Student: The target is a bacterial DUF2249 domain-containing protein, possibly just one domain of it: MSEIKKEPIEVPGATVPFFTYKIGETQYYEFDTSKCGPPEPMVNAMAGLKLIDGPDKKLVMINHKKPMGLLAKIEENYQIEEEALPDGRVKLVFGYKPGASEQAKLDDSHCEG

The starting design is a 76-residue minibinder: SRLERLLAEADYFVRGTRAFFERKVRKGVSGRALVRLFEPILEAAAGDFPLPRARAYFTRRFRELLRELREEAARQ

Structure prediction before any mutation:
């Protein structure tokens, strides 16, 4: 069986349970809004995305449908993996996007006087 | 028609958001905090309405909702 133990975590603004677990050096945060109506999928996704403050963290969203507007809004700033689940739900994994804006932010932080 | 279905979907989203606000306020959650939570949702949710007229309708309805909820929160 899975050796991964999912621990509950309190997430500000969340309306469904969130769970956290680590695989390798990556910390995952997971929630499931597949039984929720609007606006809860968006509420919880926005809350979860605030946790993803570096390349070592990822958000896992399980939902009843693909949230096209959310994905279009954030795809410039996040890596997004998408998987159709056997029961018809969708699983989305959001990671920090290694890119120019993140690189410029890090360069500003490490600039020498 | 496709437009009519999207307009109905927009109404459903707006009604769901109002119902969520009312449920949370009844349980003691700050109305001001809820409005702050909803503000970034407008732009993201609008992307679920690919027809420009449906998107404009949703945006207008959601902005109207936010205005009404801000007024309700200010009276609390």
């Amino acid at each position: 069986m899975s050796e991964i133990k999912k621990e509950p975590i309190e997430v500000p603004g969340a309306t469904v349970p969130f769970f956290t677990y680590k695989i390798g050096e990556t910390q995952y945060y997971e929630f499931d809004t597949s039984k929720c109506g609007p606006p809860e999928p968006m509420v919880n996704a926005m809350a979860g995305l605030k946790l993803i403050d570096g390349p070592d963290k990822k958000l896992v969203m399980i939902n009843h449908k693909k949230p096209m507007g959310l994905l279009a809004k954030i795809e410039e700033n996040y890596q997004i993996e998408e998987e159709a689940l056997p029961d018809g739900r969708v699983k989305l994994v959001f990671g920090y996007k290694p890119g120019a804006s993140e690189q410029a932010k890090l360069d500003d932080s490490h600039c020498e006087g | 028609s496709r437009l009519e279905r999207l307009l109905a979907e927009a109404d459903y989203f707006v009604r769901g958001t109002r119902a969520f606000f009312e449920r949370k306020v009844r349980k003691g959650v700050s109305g001001r905090a809820l409005v702050r939570l909803f503000e970034p949702i407008l732009e993201a949710a609008a992307g679920d309405f690919p027809l420009p007229r449906a998107r404009a309708y949703f945006t207008r309805r959601f902005r109207e909702l936010l205005r009404e909820l801000r007024e309700e929160a200010a009276r609390q």

Where do they meet?

Tutor: The target offers a largely nonpolar patch of Pro38, Pro39, Met42, Val43 and Met46, bordered by Thr15, Glu40, Lys65, Lys73 and the stretch from Pro67 to Leu70. The binder's first helix lies over the two neighboring prolines, while its second runs from target Val43 toward Lys73. All the structures and effects we discuss are computed rather than measured.

Student: The starting design is our baseline, and mutations are always in the binder. Does F20L+E43M bind less well?

Tutor: Yes, it is predicted to bind far less well. In helix 1, Leu20 still meets target Thr15, Pro39 and Glu40, as Phe20 does. In helix 2, Met43 gives up Glu43's salt bridge to target Lys73. Binder Ala44 also loses target Met42, and binder Asp48 loses its hydrogen bond to the target's Met68 backbone, though it gains packing against Gly69. Either mutation could be responsible.

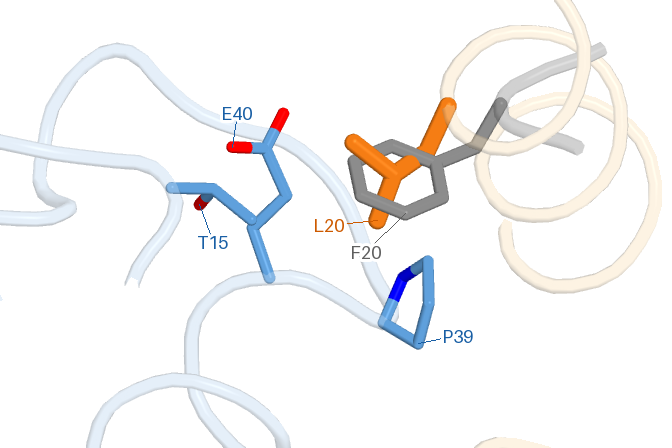
F20L beside target Thr15, Pro39 and Glu40, with the old side chain gray, the new one orange and target residues blue. Only one of the repeated predictions is pictured each time, with dashes for its possible hydrogen bonds; the text follows the consensus of the predictions, so the two can differ.

Student: True or false: F20H+E43A changes binding very little.

Tutor: False; predicted binding deteriorates sharply. His20 keeps the same target neighbors but is more polar than phenylalanine, and uncharged Ala43 only grazes target Lys73. Both designs so far remove the phenyl ring and the salt bridge together, so their costs cannot be separated.

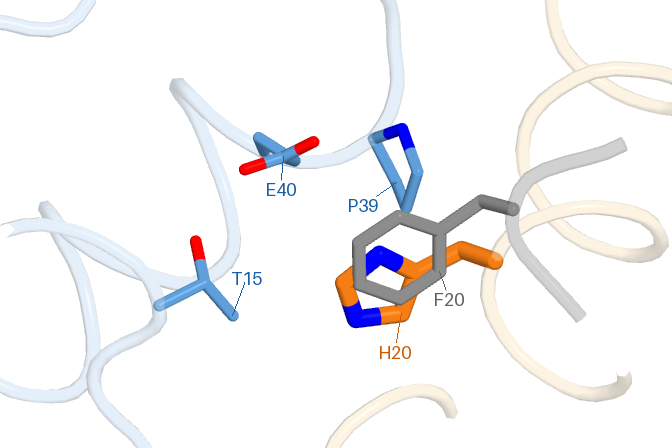
F20H with target Thr15, Pro39 and Glu40.

Student: Suppose R2E+K24Q were present. Would this be a poorer binder?

Tutor: No, a better one by prediction, and it becomes the baseline. Position 2 in helix 1 has no lasting target contact either way, and Gln24 drops Lys24's faint touch on target Thr15. Meanwhile, binder Phe20 gains packing against target Val43. That extra nonpolar contact may help, but neither mutation can be credited alone.

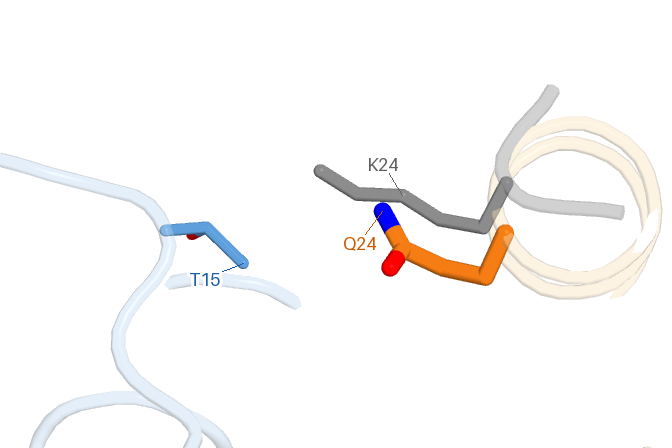
K24Q near target Thr15.

Student: Is A44L+D48Y likely to make the binder stickier?

Tutor: No, likely far less sticky. Both sit in helix 2. Leu44 extends Ala44's contact with target Met42 to Met46 and Lys73, and binder Ala45 now reaches Met42 too. But Tyr48 merely rests against target Gly69, where Asp48 hydrogen-bonds to the backbone of Met68 and Gly69. The added packing apparently cannot replace those bonds.

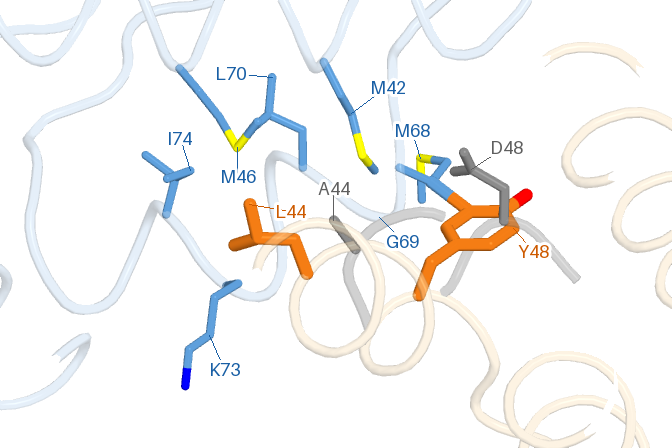
A44L+D48Y with target residues including Met42, Met46, Met68, Gly69 and Lys73.

Student: Would P40K+A44V help or hurt?

Tutor: Hurt, and badly, the prediction says. In the baseline, Pro40 and Ala44 of helix 2 lie against target Met46 and Met42, respectively. The variant has no reliable placement on the target, so its contacts cannot be read. Valine branches close to the backbone and might fit poorly here, but that is a guess.

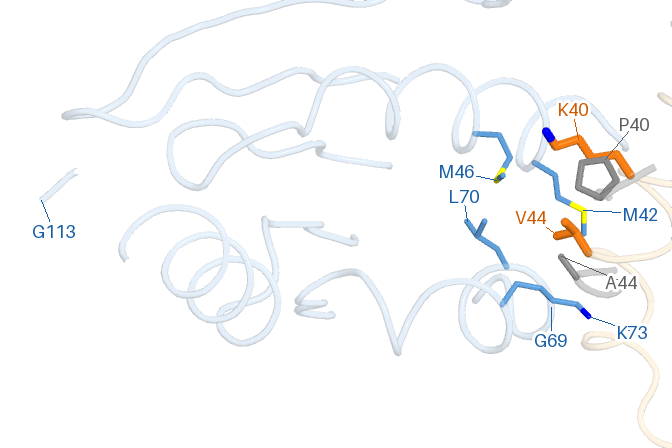
P40K+A44V with target residues including Met42, Met46 and Lys73.

Student: Up, down or flat: binding after F21Y+E71P?

Tutor: Up, as modelled, and both mutations join the baseline. Neither position 21 in helix 1 nor position 71 in helix 3 holds a contact with the target before or after, so the contacts don't explain the gain.

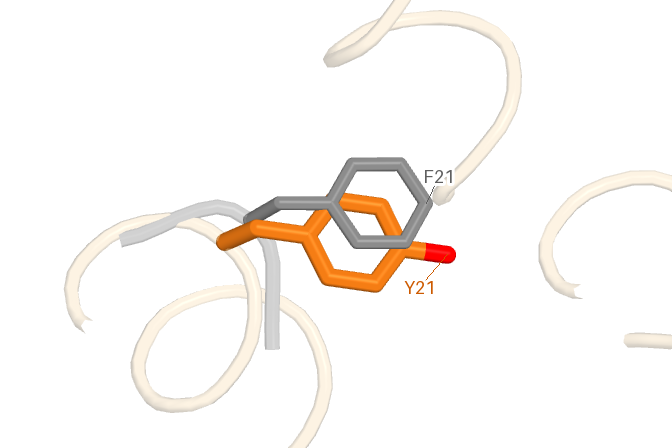
F21Y, with no target residue close enough to draw.

Student: Does P40E+L42G bind less well than this new baseline?

Tutor: Yes, far less well by prediction, with no dependable binding arrangement. Binder Pro40 only brushes target Met46 in this baseline, and binder Leu42 makes no regular target contact. Glycine removes a large nonpolar side chain and loosens helices, so it may undermine helix 2 itself.

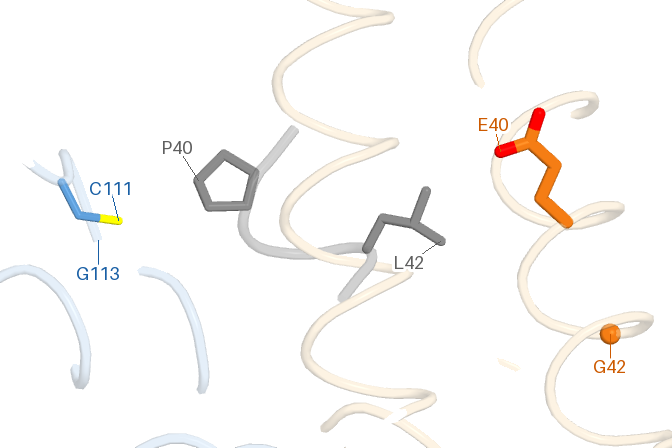
P40E+L42G laid onto the baseline's pose, near target Cys111 and Gly113.

Student: True or false: P40E+Y57R changes binding very little.

Tutor: True, according to the model. Binder Glu40 lightly touches target Met46 and Lys73, while position 57 in helix 3 stays out of contact. Binder Ala44 gains target Lys73, and Ile41 loses target Met46. Since Glu40 is tolerated here, Gly42 looks more suspect in the previous design. The baseline stays.

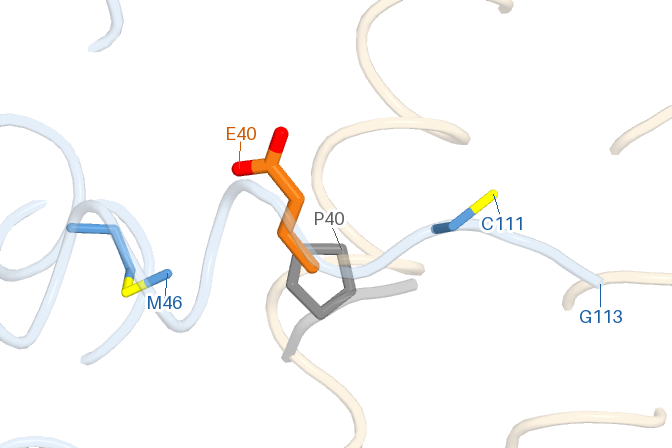
P40E with target Met46, Cys111 and Gly113.

Student: With T17F+L37H, would the binder become poorer?

Tutor: Yes, it is expected to be much poorer. Phe17 in helix 1 sits against target Pro39, as Thr17 does. In helix 2, His37 loses Leu37's packing on target Val43, although binder Ala44 picks up target Lys73. Polar histidine is plausibly a poor partner for valine, but the bulk of Phe17 could also contribute.

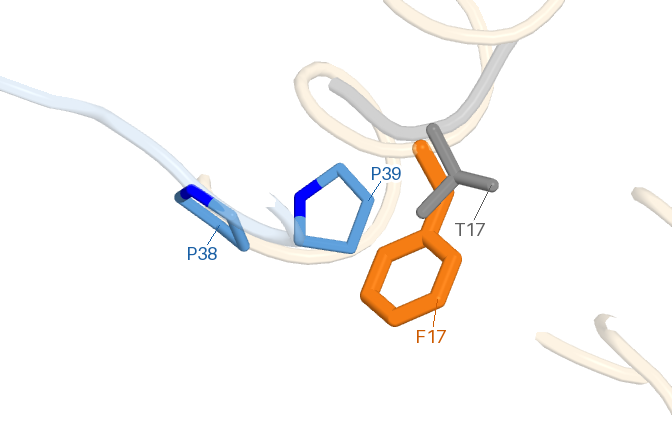
T17F beside target Pro38 and Pro39.

Student: Is E9L+E43D likely to make it stickier?

Tutor: No, likely about unchanged, so neither is kept. Glu9 in helix 1 forms a salt bridge with target Lys65 in the starting design but only grazes it in this baseline, and Leu9 lets go. Binder Asp43, though shorter than glutamate, keeps the salt bridge to target Lys73 and packs against it. Either acid seems to serve there.

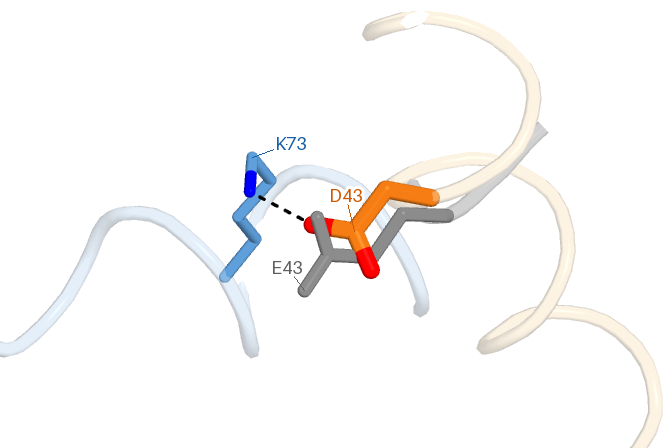
E43D beside target Lys73.

Student: Does A33G+P40R help or hurt?

Tutor: Neither, really, in the prediction. Position 33 in helix 2 stays clear of the target. Binder Arg40 packs more fully on target Met46 than proline does, and Ala44 gains target Lys73, but the arginine also brings positive charge close to target Lys50. Packing and repulsion may cancel, and the baseline is unchanged.

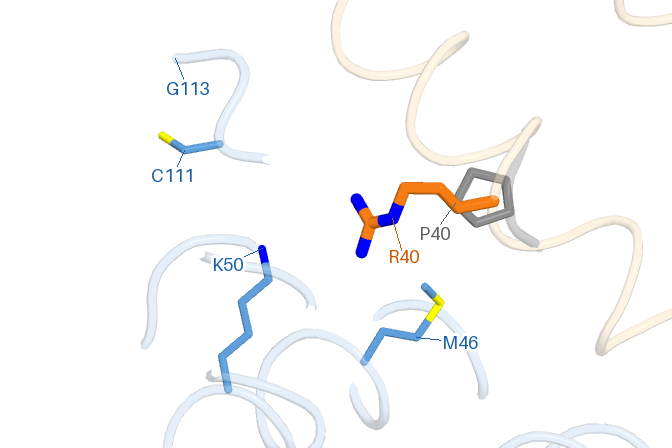
P40R with target Met46, Lys50, Cys111 and Gly113.

Student: Does binding go up, down or stay flat after F38L+L42G?

Tutor: Down, steeply, and the model cannot settle on a placement. In the baseline, Phe38 of helix 2 just skims target Pro39, and binder Leu42 is out of contact. Both designs with Gly42 behave this way, suggesting that the leucine supports the binder's fold, although it never changes alone.

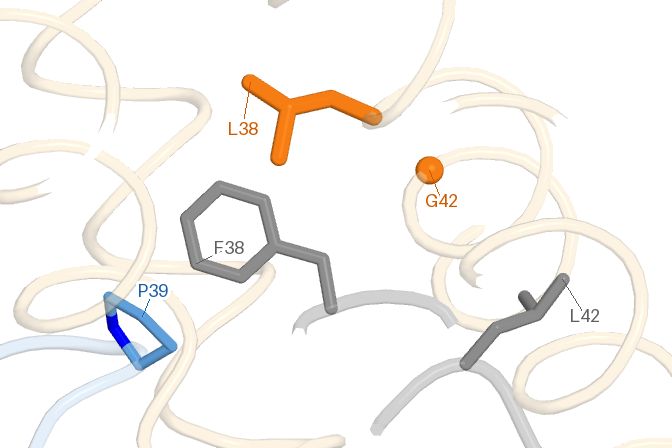
F38L+L42G laid onto the baseline's pose, near target Pro39.

Student: Does the L7K+T59I variant bind less well?

Tutor: No, it is predicted to bind about as well, and the baseline stands. Position 7 in helix 1 and position 59 in helix 3 have no persistent target contacts before or after, which fits the lack of effect.

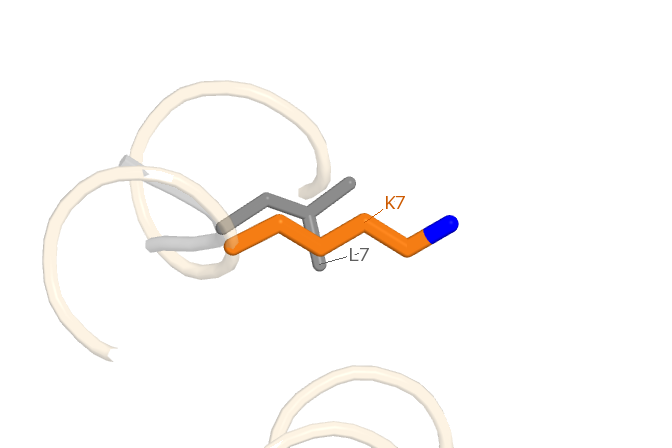
L7K, with no target residue near enough to show.

Student: True or false: P40E+T59I makes very little difference.

Tutor: False; computed binding falls a long way, and the pose becomes uncertain. Each mutation is tolerated in another pairing, and in the baseline these positions offer only Pro40's light touch on target Met46. The contacts give no explanation. This also weakens the case against Gly42, since Glu40 can accompany a collapse without it.

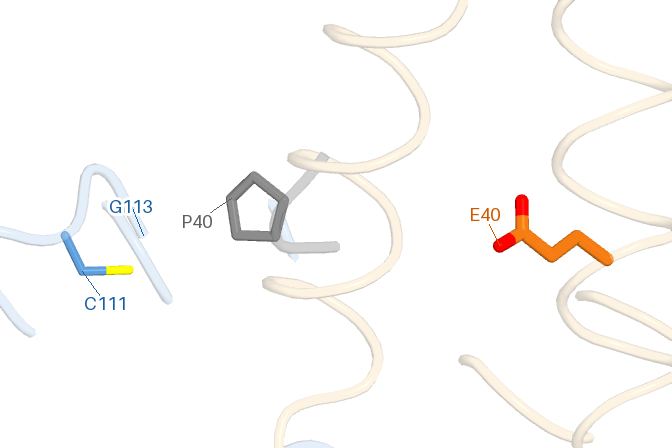
P40E laid onto the baseline's pose, near target Cys111 and Gly113.

Student: Suppose we have E9Q+A44Y. Is that a poorer binder?

Tutor: No, it is predicted to be about as good, and it isn't carried forward. Binder Gln9 brushes target Lys65 just as glutamate does. Binder Tyr44 spreads across target Met42, Met46, Leu70 and Lys73, where alanine meets only Met42. There seems to be room for a large side chain, but filling it brings no evident gain.

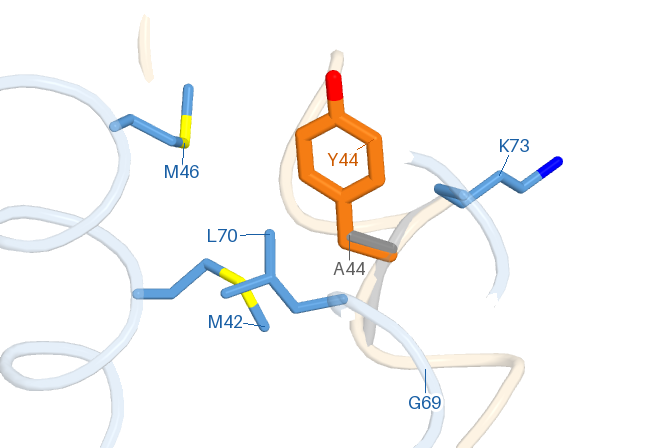
A44Y with target Met42, Met46, Gly69, Leu70 and Lys73.

Student: Is F20R+R23Y likely to be stickier?

Tutor: No, likely much less sticky. In the baseline's first helix, Phe20 covers target Thr15, Pro39, Glu40 and Val43, while Arg23 forms a salt bridge with target Glu40. Arg20 takes over that bridge and keeps Thr15 and Pro39, but loses Val43, and Tyr23 makes no stable contact. With a bridge still present, the missing phenyl ring is a plausible cause, though losing Arg23 may matter too.

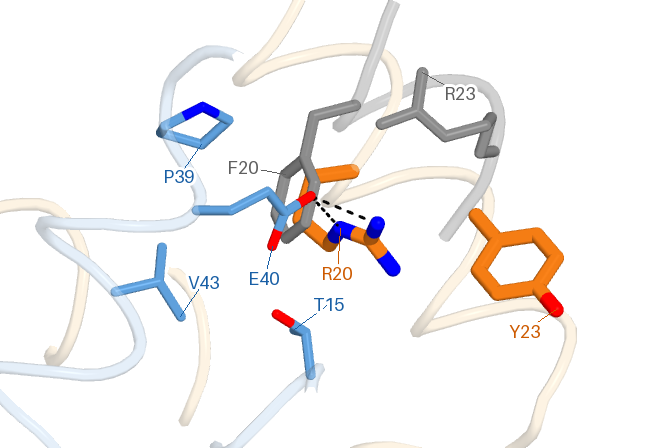
F20R+R23Y with target Thr15, Pro39, Glu40 and Val43.

Student: Would R36K+L37F help or hurt the interaction?

Tutor: Hurt it greatly, as modelled. Position 36 in helix 2 stays off the target and keeps its charge. Binder Phe37 retains leucine's contact with target Val43 and adds Met46, while Ala44 gains target Lys73. These added contacts don't account for the drop. Histidine and phenylalanine at 37 both appear in much poorer designs, so a rigid ring may fit less well than leucine.

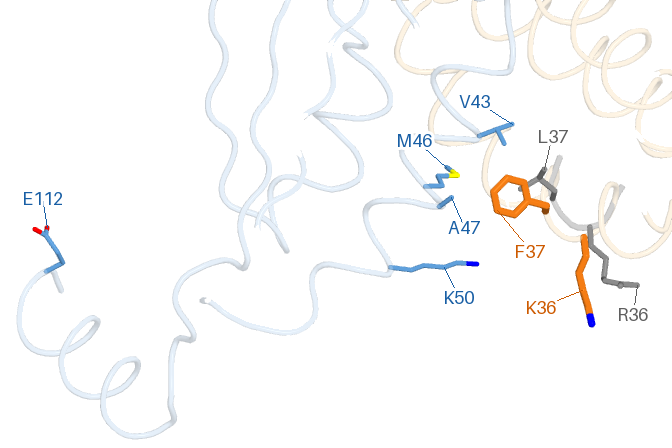
R36K+L37F with target residues including Val43, Met46 and Lys50.

Student: Up, down or flat after A44L+D48T?

Tutor: Down in the prediction, clearly though less steeply than the other losses. Binder Leu44 reaches target Met42, Met46, Leu70 and Lys73, and Ala45 gains Met42. Binder Thr48 only skims target Met42 and Gly69, without Asp48's backbone hydrogen bonds. Since bulky Tyr44 is tolerated with Asp48 intact, losing the aspartate is the likelier cause in both Leu44 designs.

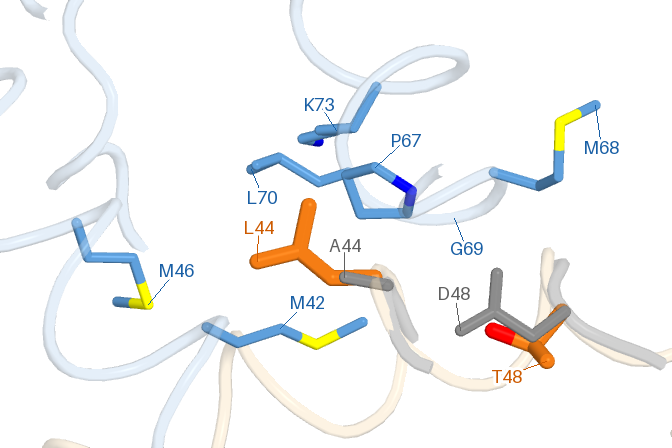
A44L+D48T with target residues including Met42, Met46, Met68, Gly69 and Lys73.

Student: Which design comes out best overall?

Tutor: The one carrying R2E+K24Q+F21Y+E71P: SELERLLAEADYFVRGTRAFYERQVRKGVSGRALVRLFEPILEAAAGDFPLPRARAYFTRRFRELLRELRPEAARQ

It is predicted to bind far better than the starting design, with a confidently modelled interface, yet none of its four new side chains makes a steady target contact.

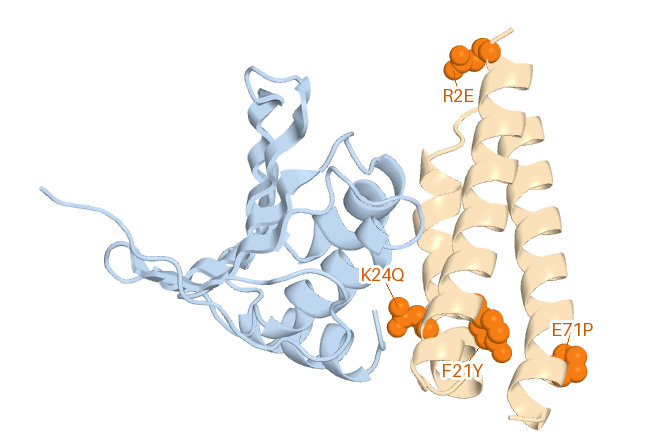
The whole final complex, with the target pale blue, the binder pale orange and side chains that differ from the start as orange spheres.

Student: So what does this target want from a binder?

Tutor: The predictions favor a nonpolar center with polar anchors around it. On helix 1, Tyr12, Phe13 and Thr17 cover the target's Pro38 and Pro39, Phe20 spans target Thr15, Pro39, Glu40 and Val43, and positively charged Arg23 pairs with target Glu40. On helix 2, they favor aliphatic Leu37 against target Val43 and Ile41 against target Met42 and Met46. Alanine suffices at binder position 44. Position 43 suits an acid facing target Lys73, and position 48 an aspartate bonding to the target's Met68 and Gly69 backbone.

Because mutations come in pairs, the warnings are inferences. The predictions argue against replacing the binder's Phe20, removing the acid at 43 or 48, or putting a ring at 37 or glycine at 42. Binder position 9 looks forgiving, position 40 is unpredictable, and extra bulk for the sake of more contact brings no predicted benefit.